The target is a helix-turn-helix DNA binding domain protein from an unclassified member of the Caudoviricetes.

Target sequence: MSTAPELSYDEIAALVGVSADTIRTYQKRAVANRRAGAPRPTDLPEPRRRVGQSPLWDGDEISEWIKARENRALAAREASA

The site is mostly helical, with short loops, and mixes nonpolar patches with acidic and basic side chains. The binder is an antibody Fv.

Starting design: VH: QVQLVQSGAEVKKPGSSVKVSCKASGGSISDHPVSWVRQAPGQGLEWMGWIFPEFGSTNYAQKFQGRVIITADESSNTAYMELNSLKSEDTAVYYCAKFDGKDDDDDDDGDDEYDVIWGQGTMVTVSS VL: DIVLTQTPLSLPVSLGDQASISCRSSQSLYQKFDISLVHWYLQKPGQSPKLLIYKRFNRASGVPDRFSGSGSGTDFTLKISRVEAEDLGVYFCSQIGLGPGVTFGAGTKLELK

Backbone model:
Amino acid sequence: MSTAPELSYDEIAALVGVSADTIRTYQKRAVANRRAGAPRPTDLPEPRRRVGQSPLWDGDEISEWIKARENRALAAREASA
Amino acid sequence: QVQLVQSGAEVKKPGSSVKVSCKASGGSISDHPVSWVRQAPGQGLEWMGWIFPEFGSTNYAQKFQGRVIITADESSNTAYMELNSLKSEDTAVYYCAKFDGKDDDDDDDGDDEYDVIWGQGTMVTVSS
Amino acid sequence: DIVLTQTPLSLPVSLGDQASISCRSSQSLYQKFDISLVHWYLQKPGQSPKLLIYKRFNRASGVPDRFSGSGSGTDFTLKISRVEAEDLGVYFCSQIGLGPGVTFGAGTKLELK
């Protein structure tokens, strides 16, 4: 049982600075990769649970995912400079 | 690029309500969250709340809970902020603000463009 | 509840000076969630705020490279390497919290001596 808050699509989108539709795209890709047995370290984590059709994520897992995303963006920017 | 144009200045009496509009052009009002932020004369910025595009859900700052209603109308491409039970302390410029970045479809490097577009502001004066 | 504390509140400068503005969060959000969502805005007199720096160190489109952002944990800094006349105004830091919402610092007025 995580003490972190649970996050919706909208909340993740606000934290990252993208649309909720973009987060849905990331989720779809992550699901496809897991089903293919080829998960990537960059994939959006699996939701902890759903309320109706609305998935909810663990806040700690999303925070780690955001941190990794920021680190990759920084590395890419330094390489293109 | 999205542009946000707000309704004109208003003079209101205490106890009344105001509804400020924020019309988007060059993009959709509903593709990213829309915030409302106010600024009293000579003061800093105070976040009031936002509306998320999915399901039209809202989140309000505790100070405004019960007094503010934020809505969006996709058919007119307009967001609204209604503030009820006005007091003289509510005299401020009210801004709408909206994320306007380019989403990165590639989730492995996170190279998103990020911007926030602000409306021009709407002065609301509350006086007897 | 997160409080962002900016220092100084007023920063008198001469054109060409280096300027540095601090923003401190009342809580260490990064230890629990490691999220870096500090943004910086400039509000020029009579204008709406305009985004300068997003996610701590990324310059918004059209922002000159004399502006830079840095920081981690609870301490964040905006630097201007050589102040120009168009840089005068009030600078705000902001942060998005997980308990939804946006917090702003009180602002730092960059003004001529």
């Amino acid at each position: 049982m995580s003490t972190a808050p649970e996050l919706s699509y909208d909340e993740i989108a606000a934290l990252v600075g993208v649309s909720a539709d973009t987060i849905r795209t990331y989720q779809k890709r992550a699901v496809a990769n897991r089903r293919a047995g080829a998960p990537r370290p960059t994939d959006l984590p699996e939701p902890r649970r759903r309320v109706g059709q609305s998935p909810l994520w663990d806040g700690d897992e999303i925070s780690e995912w955001i941190k990794a995303r920021e680190n990759r963006a920084l590395a890419a920017r330094e390489a293109s400079a | 690029q999205v542009q946000l144009v707000q309704s004109g200045a208003e003079v209101k009496k205490p106890g009344s309500s105001v509804k400020v509009s924020c019309k988007a052009s060059g993009g959709s009002i509903s593709d990213h969250p829309v915030s409302w932020v106010r600024q009293a004369p000579g003061q800093g910025l105070e976040w009031m709340g936002w509306i998320f595009p999915e399901f039209g859900s809202t989140n309000y700052a505790q100070k405004f809970q019960g007094r503010v209603i934020i809505t969006a109308d996709e058919s007119s491409n307009t967001a609204y902020m209604e503030l009820n039970s006005l007091k003289s302390e509510d005299t401020a410029v009210y801004y709408c603000a909206k994320f306007d970045g380019k989403d990165d479809d590639d989730d492995d490097d996170g190279d998103d463009e990020y911007d926030v577009i602000w409306g021009q502001g709407t002065m609301v004066t509350v006086s007897s | 509840d997160i409080v962002l504390t900016q220092t100084p509140l007023s920063l008198p400068v001469s054109l060409g000076d280096q300027a540095s503005i601090s923003c401190r969060s009342s809580q260490s959000l990064y230890q629990k969630f490691d999220i870096s969502l500090v943004h910086w805005y400039l509000q020029k007199p009579g204008q709406s705020p305009k985004l300068l720096i997003y996610k701590r160190f990324n310059r918004a489109s059209g922002v000159p490279d004399r502006f830079s952002g840095s920081g981690s944990g609870t301490d964040f800094t905006l630097k201007i390497s050589r102040v120009e006349a168009e840089d005068l105004g009030v600078y705000f830091c902001s942060q998005i919290g997980l308990g939804p919402g946006v917090t702003f610092g009180a602002g730092t007025k960059l003004e001529l001596k």

Binder residues carry H: for the heavy chain or L: for the light, and unprefixed residues are the target's. Numbering runs sequentially along each chain. However plausible they look, all structures and binding effects here are computed, not measured. Each round mutates the reference, meaning the best design so far. At first this is the starting design, which has no reliable placement on the target.

## Round 1: H:F99Q + L:F33L

The binder with H:F99Q + L:F33L is predicted to roughly match the reference. The glutamine, in CDR-H3, only grazes A14 and G17, while the leucine, in CDR-L1, rests against S63. We cannot tell what the original phenylalanines touch, and neither mutation is kept.

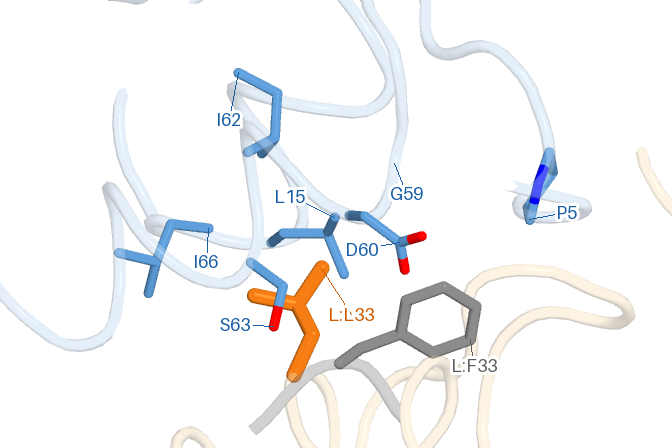
L:F33L near D60, S63 and I66, with the old side chain gray, the new one orange and target residues blue. Here and below, any dashes link polar atoms that lie close in one sampled model; the text counts only contacts that most of the models share.

## Round 2: H:F52N + H:D104F

Following H:F52N + H:D104F, the binder is expected to hold the target less tightly. CDR-H2 gives up an aromatic ring, and CDR-H3 gains one in place of a charge. Neither version docks convincingly, so contacts cannot explain the decline. The reference stands.

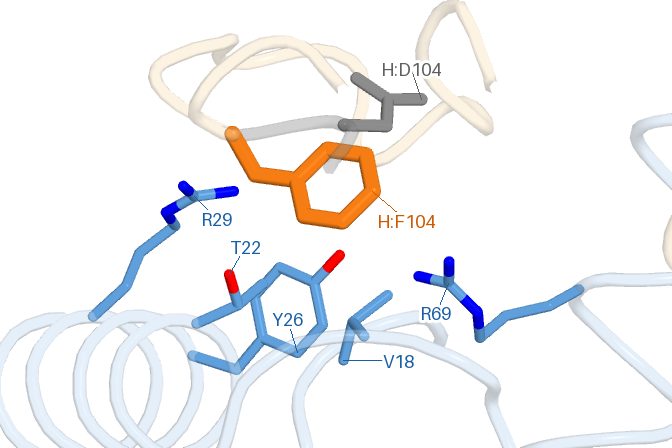
H:D104F with T22, Y26 and R29.

## Round 3: L:K55L

Predicted binding after L:K55L is weaker. Leucine removes a positive charge from CDR-L2, which suggests that the lysine is useful, although the placement is too uncertain to say how. The lysine stays.

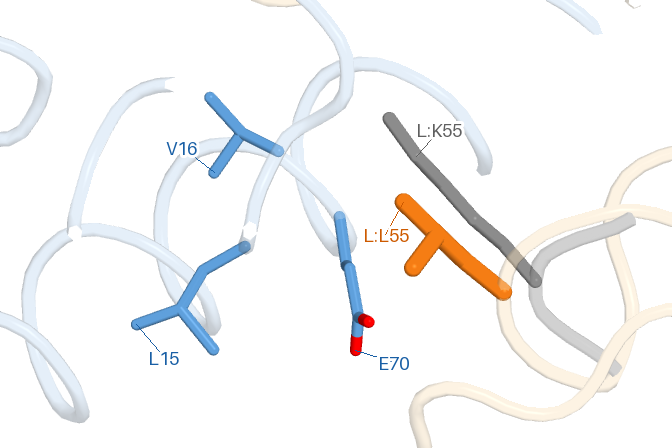
L:K55L with L15, V16 and E70.

## Round 4: H:D103Q + L:L98R

H:D103Q + L:L98R leaves the modelled hold on the target looser than the reference's. The pair neutralizes an acid in CDR-H3 and replaces a hydrophobic CDR-L3 residue with a base. Without a trustworthy structure the cause is unclear, and both are dropped.

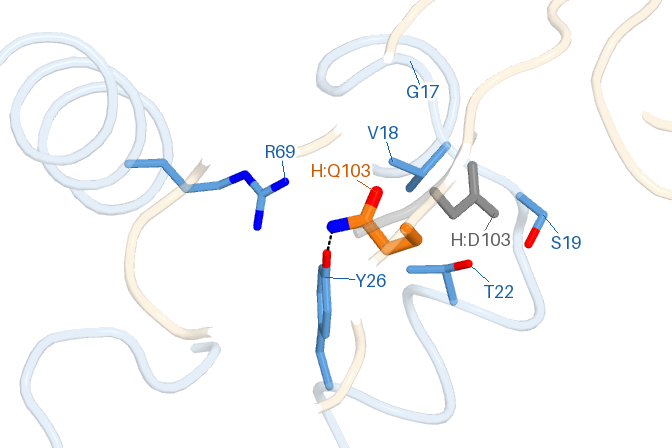
H:D103Q with T22, Y26 and R69.

## Round 5: L:I96L

The sequence containing L:I96L is computed to bind about as tightly as the reference. This CDR-L3 swap moves a branch point while preserving size and hydrophobicity. The binder still finds no definite position, and the reference is unchanged.

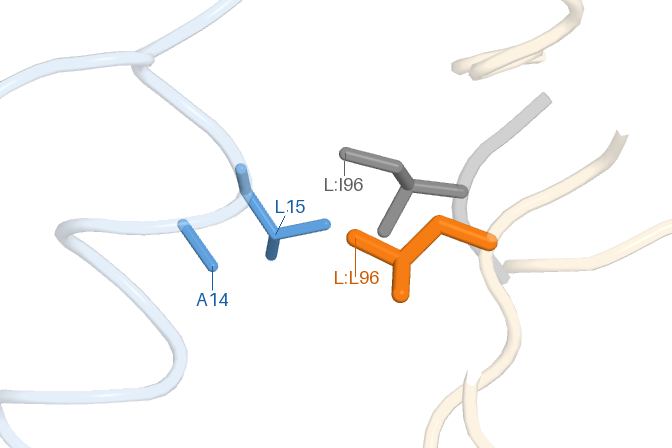
L:I96L with A14 and L15.

## Round 6: H:E54R + L:S36Y

For the H:E54R + L:S36Y variant, we'd expect weaker binding than the reference's. One mutation reverses a charge in CDR-H2, and the other adds bulk to CDR-L1. Either could be responsible, with no dependable contacts to consult. Neither is kept.

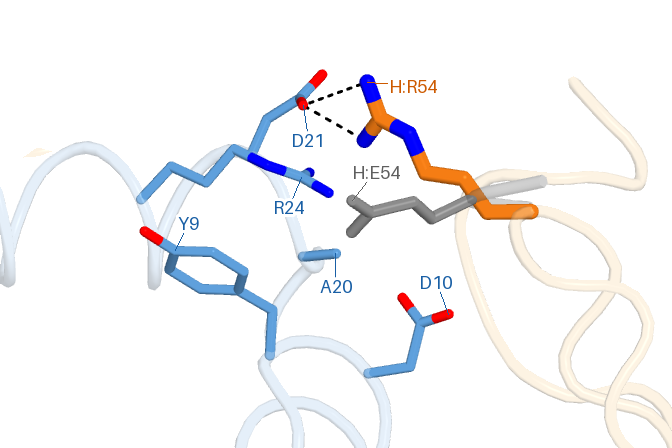
H:E54R with A20, D21 and R24.

## Round 7: H:F99T

The binder with H:F99T is predicted to be about level with the reference. Trading the CDR-H3 ring for a small polar side chain leaves the placement unresolved. Phenylalanine seems to contribute little in this background, but threonine offers no clear advantage and is not adopted.

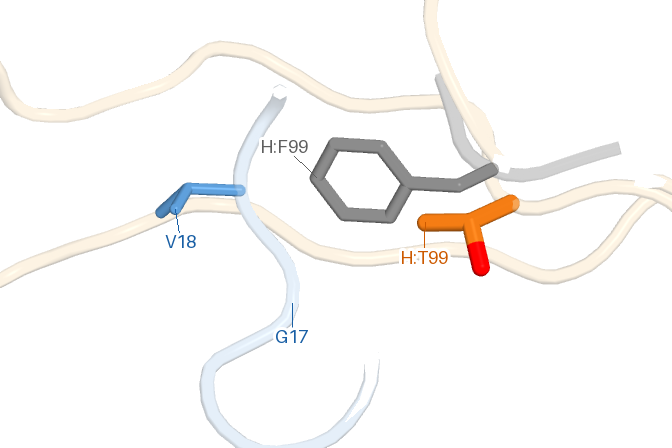
H:F99T with G17 and V18.

## Round 8: H:P33I

Following H:P33I, the binder is expected to grip the target far more tightly. The complex now has a well-defined arrangement, with this CDR-H1 isoleucine packed against A14.

Alanine's small methyl group leaves room for a larger hydrophobic partner. Removing proline also frees the backbone and restores its amide hydrogen, so the gain may come from packing, loop shape or both. This variant becomes the reference.

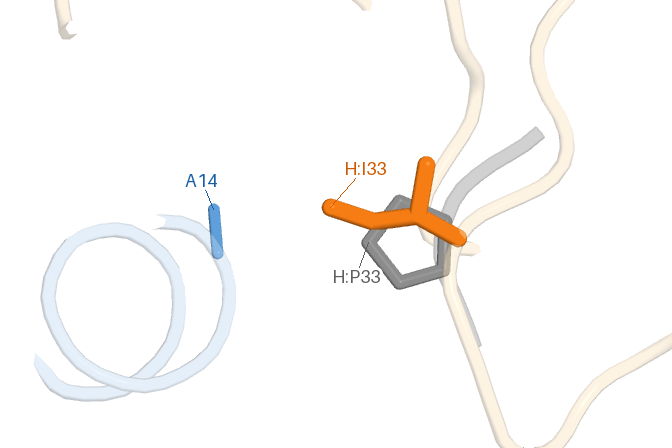
H:P33I with A14.

## Round 9: H:E54F + H:D103H

Modelled binding after H:E54F + H:D103H is weaker. In the reference, H:E54 lies against A20 and forms a salt bridge with R24, despite the like charge of nearby D21. Phenylalanine touches A20 and R24 but cannot pair charges. At H:103, histidine contacts T22 just as aspartate does.

Elsewhere, L:I96 picks up L15 and L:F57 leaves R77. The lost salt bridge is a plausible cause, though the mutations are not separated. Both are discarded.

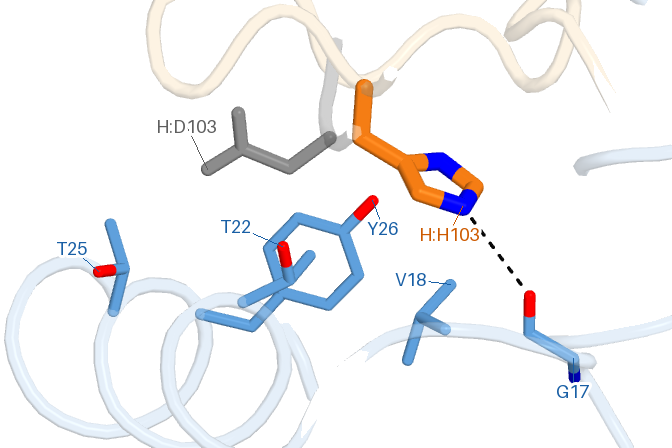
H:D103H with T22, T25 and Y26.

## Round 10: H:F99Q + H:D112M

H:F99Q + H:D112M makes the predicted hold far tighter. Within CDR-H3, glutamine keeps the phenylalanine's contact with G17 and adds a hydrogen bond to the A14 backbone. Methionine gives up the aspartate's hydrogen bond to Y26 and settles on V18.

H:D103 leaves T22 and takes over the bond to Y26, and H:G101 bonds backbone to backbone with G17. H:F55 also reaches I23, while L:I35 loses I66.

The pair containing H:F99Q in round 1 makes little difference, so the benefit may depend on H:I33 seating the binder, on the methionine, or on both. The two mutations enter the reference together.

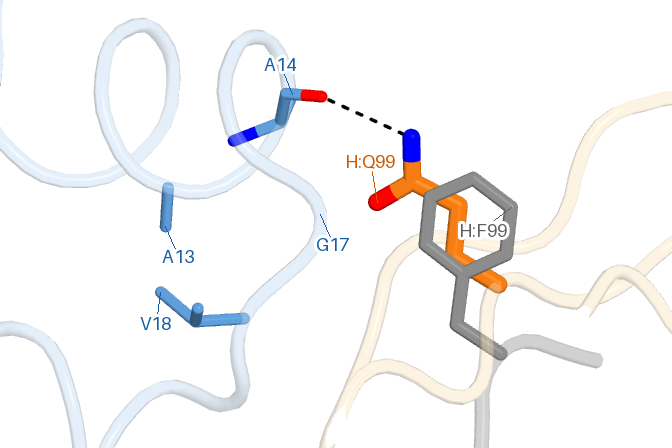
H:F99Q with A13, A14, G17 and V18.

## Round 11: H:D111V + L:G99R

The sequence containing H:D111V + L:G99R is computed to bind more tightly. In CDR-H3, the aspartate only skims A73 and R77, whereas valine packs against A73, a suitably nonpolar partner. In CDR-L3, a glycine that hardly reaches L7 becomes an arginine salt-bridged to E11.

L:I35 gains S63 and L:L98 gains E11, while packing lapses between H:F55 and I23, H:Q99 and G17, and H:M112 and V18. The new contacts apparently outweigh these losses, though neither mutation can be credited alone. Both are carried forward.

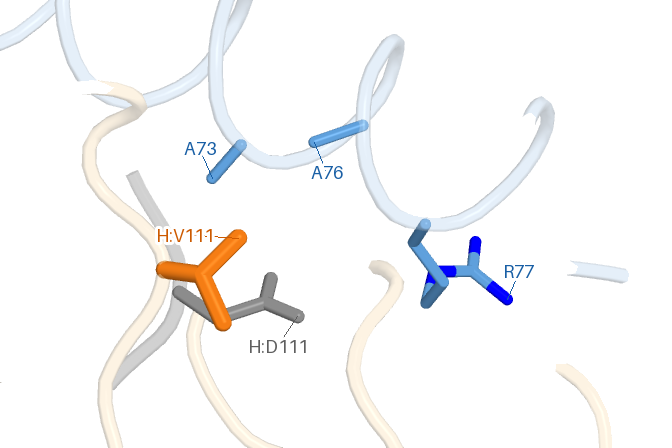
H:D111V with A73, A76 and R77.

## Round 12: H:D31Y + H:Q99V

For the H:D31Y + H:Q99V variant, we'd expect binding to fall below the reference's. In CDR-H1, H:D31 shares a backbone hydrogen bond with A20, but tyrosine merely brushes V18 and S19. Valine touches G17 yet has no side-chain amide to bond with A14.

H:E54 also moves away from D21 and loses its bridge to R24. New packing of H:F52 on A14 and L:F33 on G59 seems too little to repay the lost polar contacts. The reference stands.

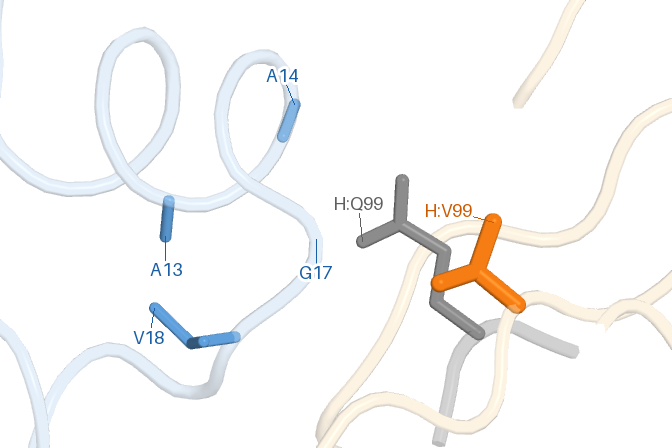
H:Q99V with A13, A14, G17 and V18.

## Round 13: H:D108Y

The binder with H:D108Y is predicted to perform much like the reference. This CDR-H3 aspartate forms salt bridges with R29 and R40, lies against R40 and T42, and hydrogen-bonds to T42. Tyrosine packs against the same residues, hydrogen-bonds to R29 and adds a backbone hydrogen bond with R72. Its ring and new bonds probably offset the lost charge pairing. The aspartate stays.

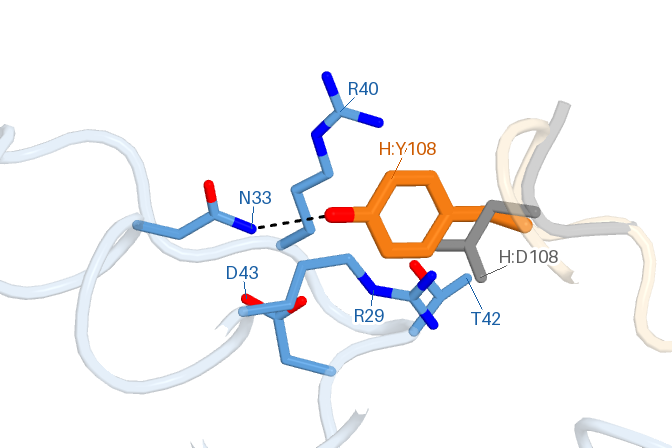
H:D108Y with R29, R40 and T42.

## Round 14: H:D105Y

Following H:D105Y, the expected grip is about the same. This CDR-H3 aspartate sits at the fringe of T25, Y26 and R29, while tyrosine rests on T25 and makes a backbone hydrogen bond with R29. The contacts do not explain why closer engagement brings no gain, and the mutation is not kept.

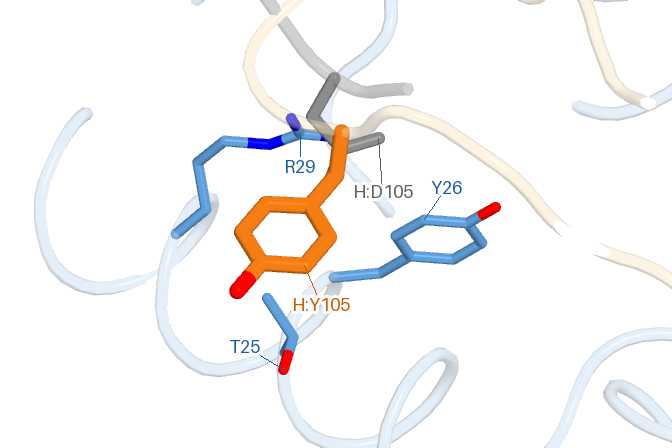
H:D105Y with T25, Y26 and R29.

## Round 15: H:H32L + L:F57Y

Predicted binding after H:H32L + L:F57Y is far weaker. In CDR-H1, H:H32 lies against V18 and S19 and hydrogen-bonds to the S19 backbone. Leucine covers G17 through S19 but cannot make that bond. In CDR-L2, either ring at L:57 contacts L74.

H:M112 regains V18, but H:G101 loses its bond to G17 and L:L98 leaves L7. Disrupted hydrogen bonding along the target loop is the likeliest explanation, although the tyrosine may contribute. Both mutations are dropped.

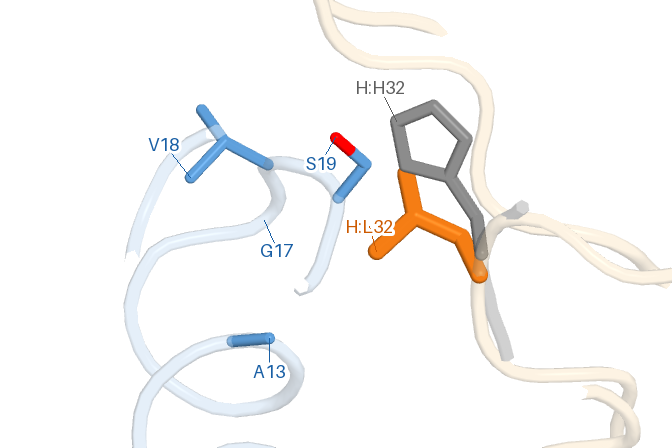
H:H32L with G17, V18 and S19.

## Round 16: H:F55L + L:G97V

H:F55L + L:G97V leaves the modelled hold looser. In CDR-H2, H:F55 spans Y9, D10, A20 and R24, and the smaller leucine misses R24. In CDR-L3, glycine grazes L15, while valine finds no lasting contact.

L:K32 loses D60, though H:D108 gains packing on R29 and L:R99 bonds to the E6 backbone. The cost may lie in losing the ring beside arginine or in stiffening the light-chain loop. Neither mutation is kept.

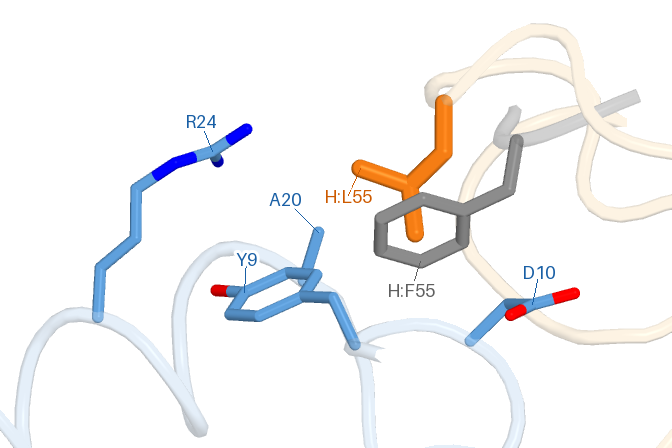
H:F55L with Y9, D10, A20 and R24.

## What the target asks of a binder

The best design is that of round 11, carrying H:P33I + H:F99Q + H:D111V + H:D112M + L:G99R. It is predicted to bind far better than the start, with a confidently modelled interface.

Final design: VH: QVQLVQSGAEVKKPGSSVKVSCKASGGSISDHIVSWVRQAPGQGLEWMGWIFPEFGSTNYAQKFQGRVIITADESSNTAYMELNSLKSEDTAVYYCAKQDGKDDDDDDDGVMEYDVIWGQGTMVTVSS VL: DIVLTQTPLSLPVSLGDQASISCRSSQSLYQKFDISLVHWYLQKPGQSPKLLIYKRFNRASGVPDRFSGSGSGTDFTLKISRVEAEDLGVYFCSQIGLRPGVTFGAGTKLELK

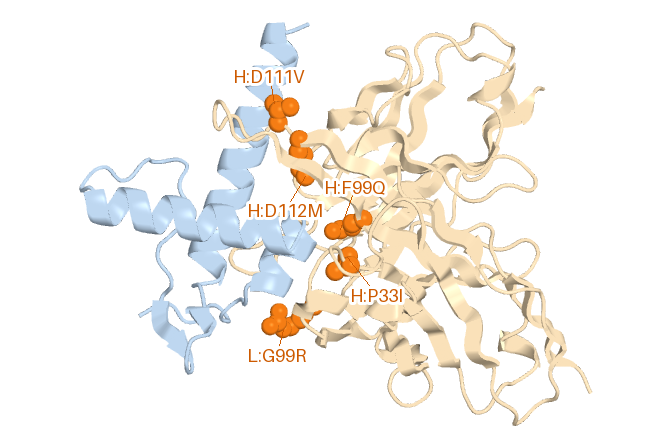
The final complex, with the target pale blue, the binder pale orange and side chains that differ from the start as orange spheres.

The predictions favor a binder centered on A14 and the G17 to S19 loop. The clearest preference is for hydrophobic isoleucine over proline at H:33, the only gain traced to a single mutation. Around it, they favor hydrogen bonds to the target's backbone, from histidine at H:32, glutamine at H:99 and the main chain of H:D31 and H:G101.

Farther out, the favored design matches charges: H:E54 with R24, H:D103 with R69, L:R56 with E70 and L:R99 with E11. Nonpolar packing comes from aromatic H:F52 and H:F55 around D10 and A20, L:L98 on L15 and H:V111 on A73. H:105 and H:108 each accept aspartate or tyrosine.

The predictions argue against leucine at L:55 and, on the less certain evidence of paired mutations, against aliphatic residues at H:32 or H:99, removing the acids at H:54 or H:103, and giving up the rings at H:52 or H:55. Above all, they suggest preserving hydrogen bonds to the target's backbone over adding packing in their place.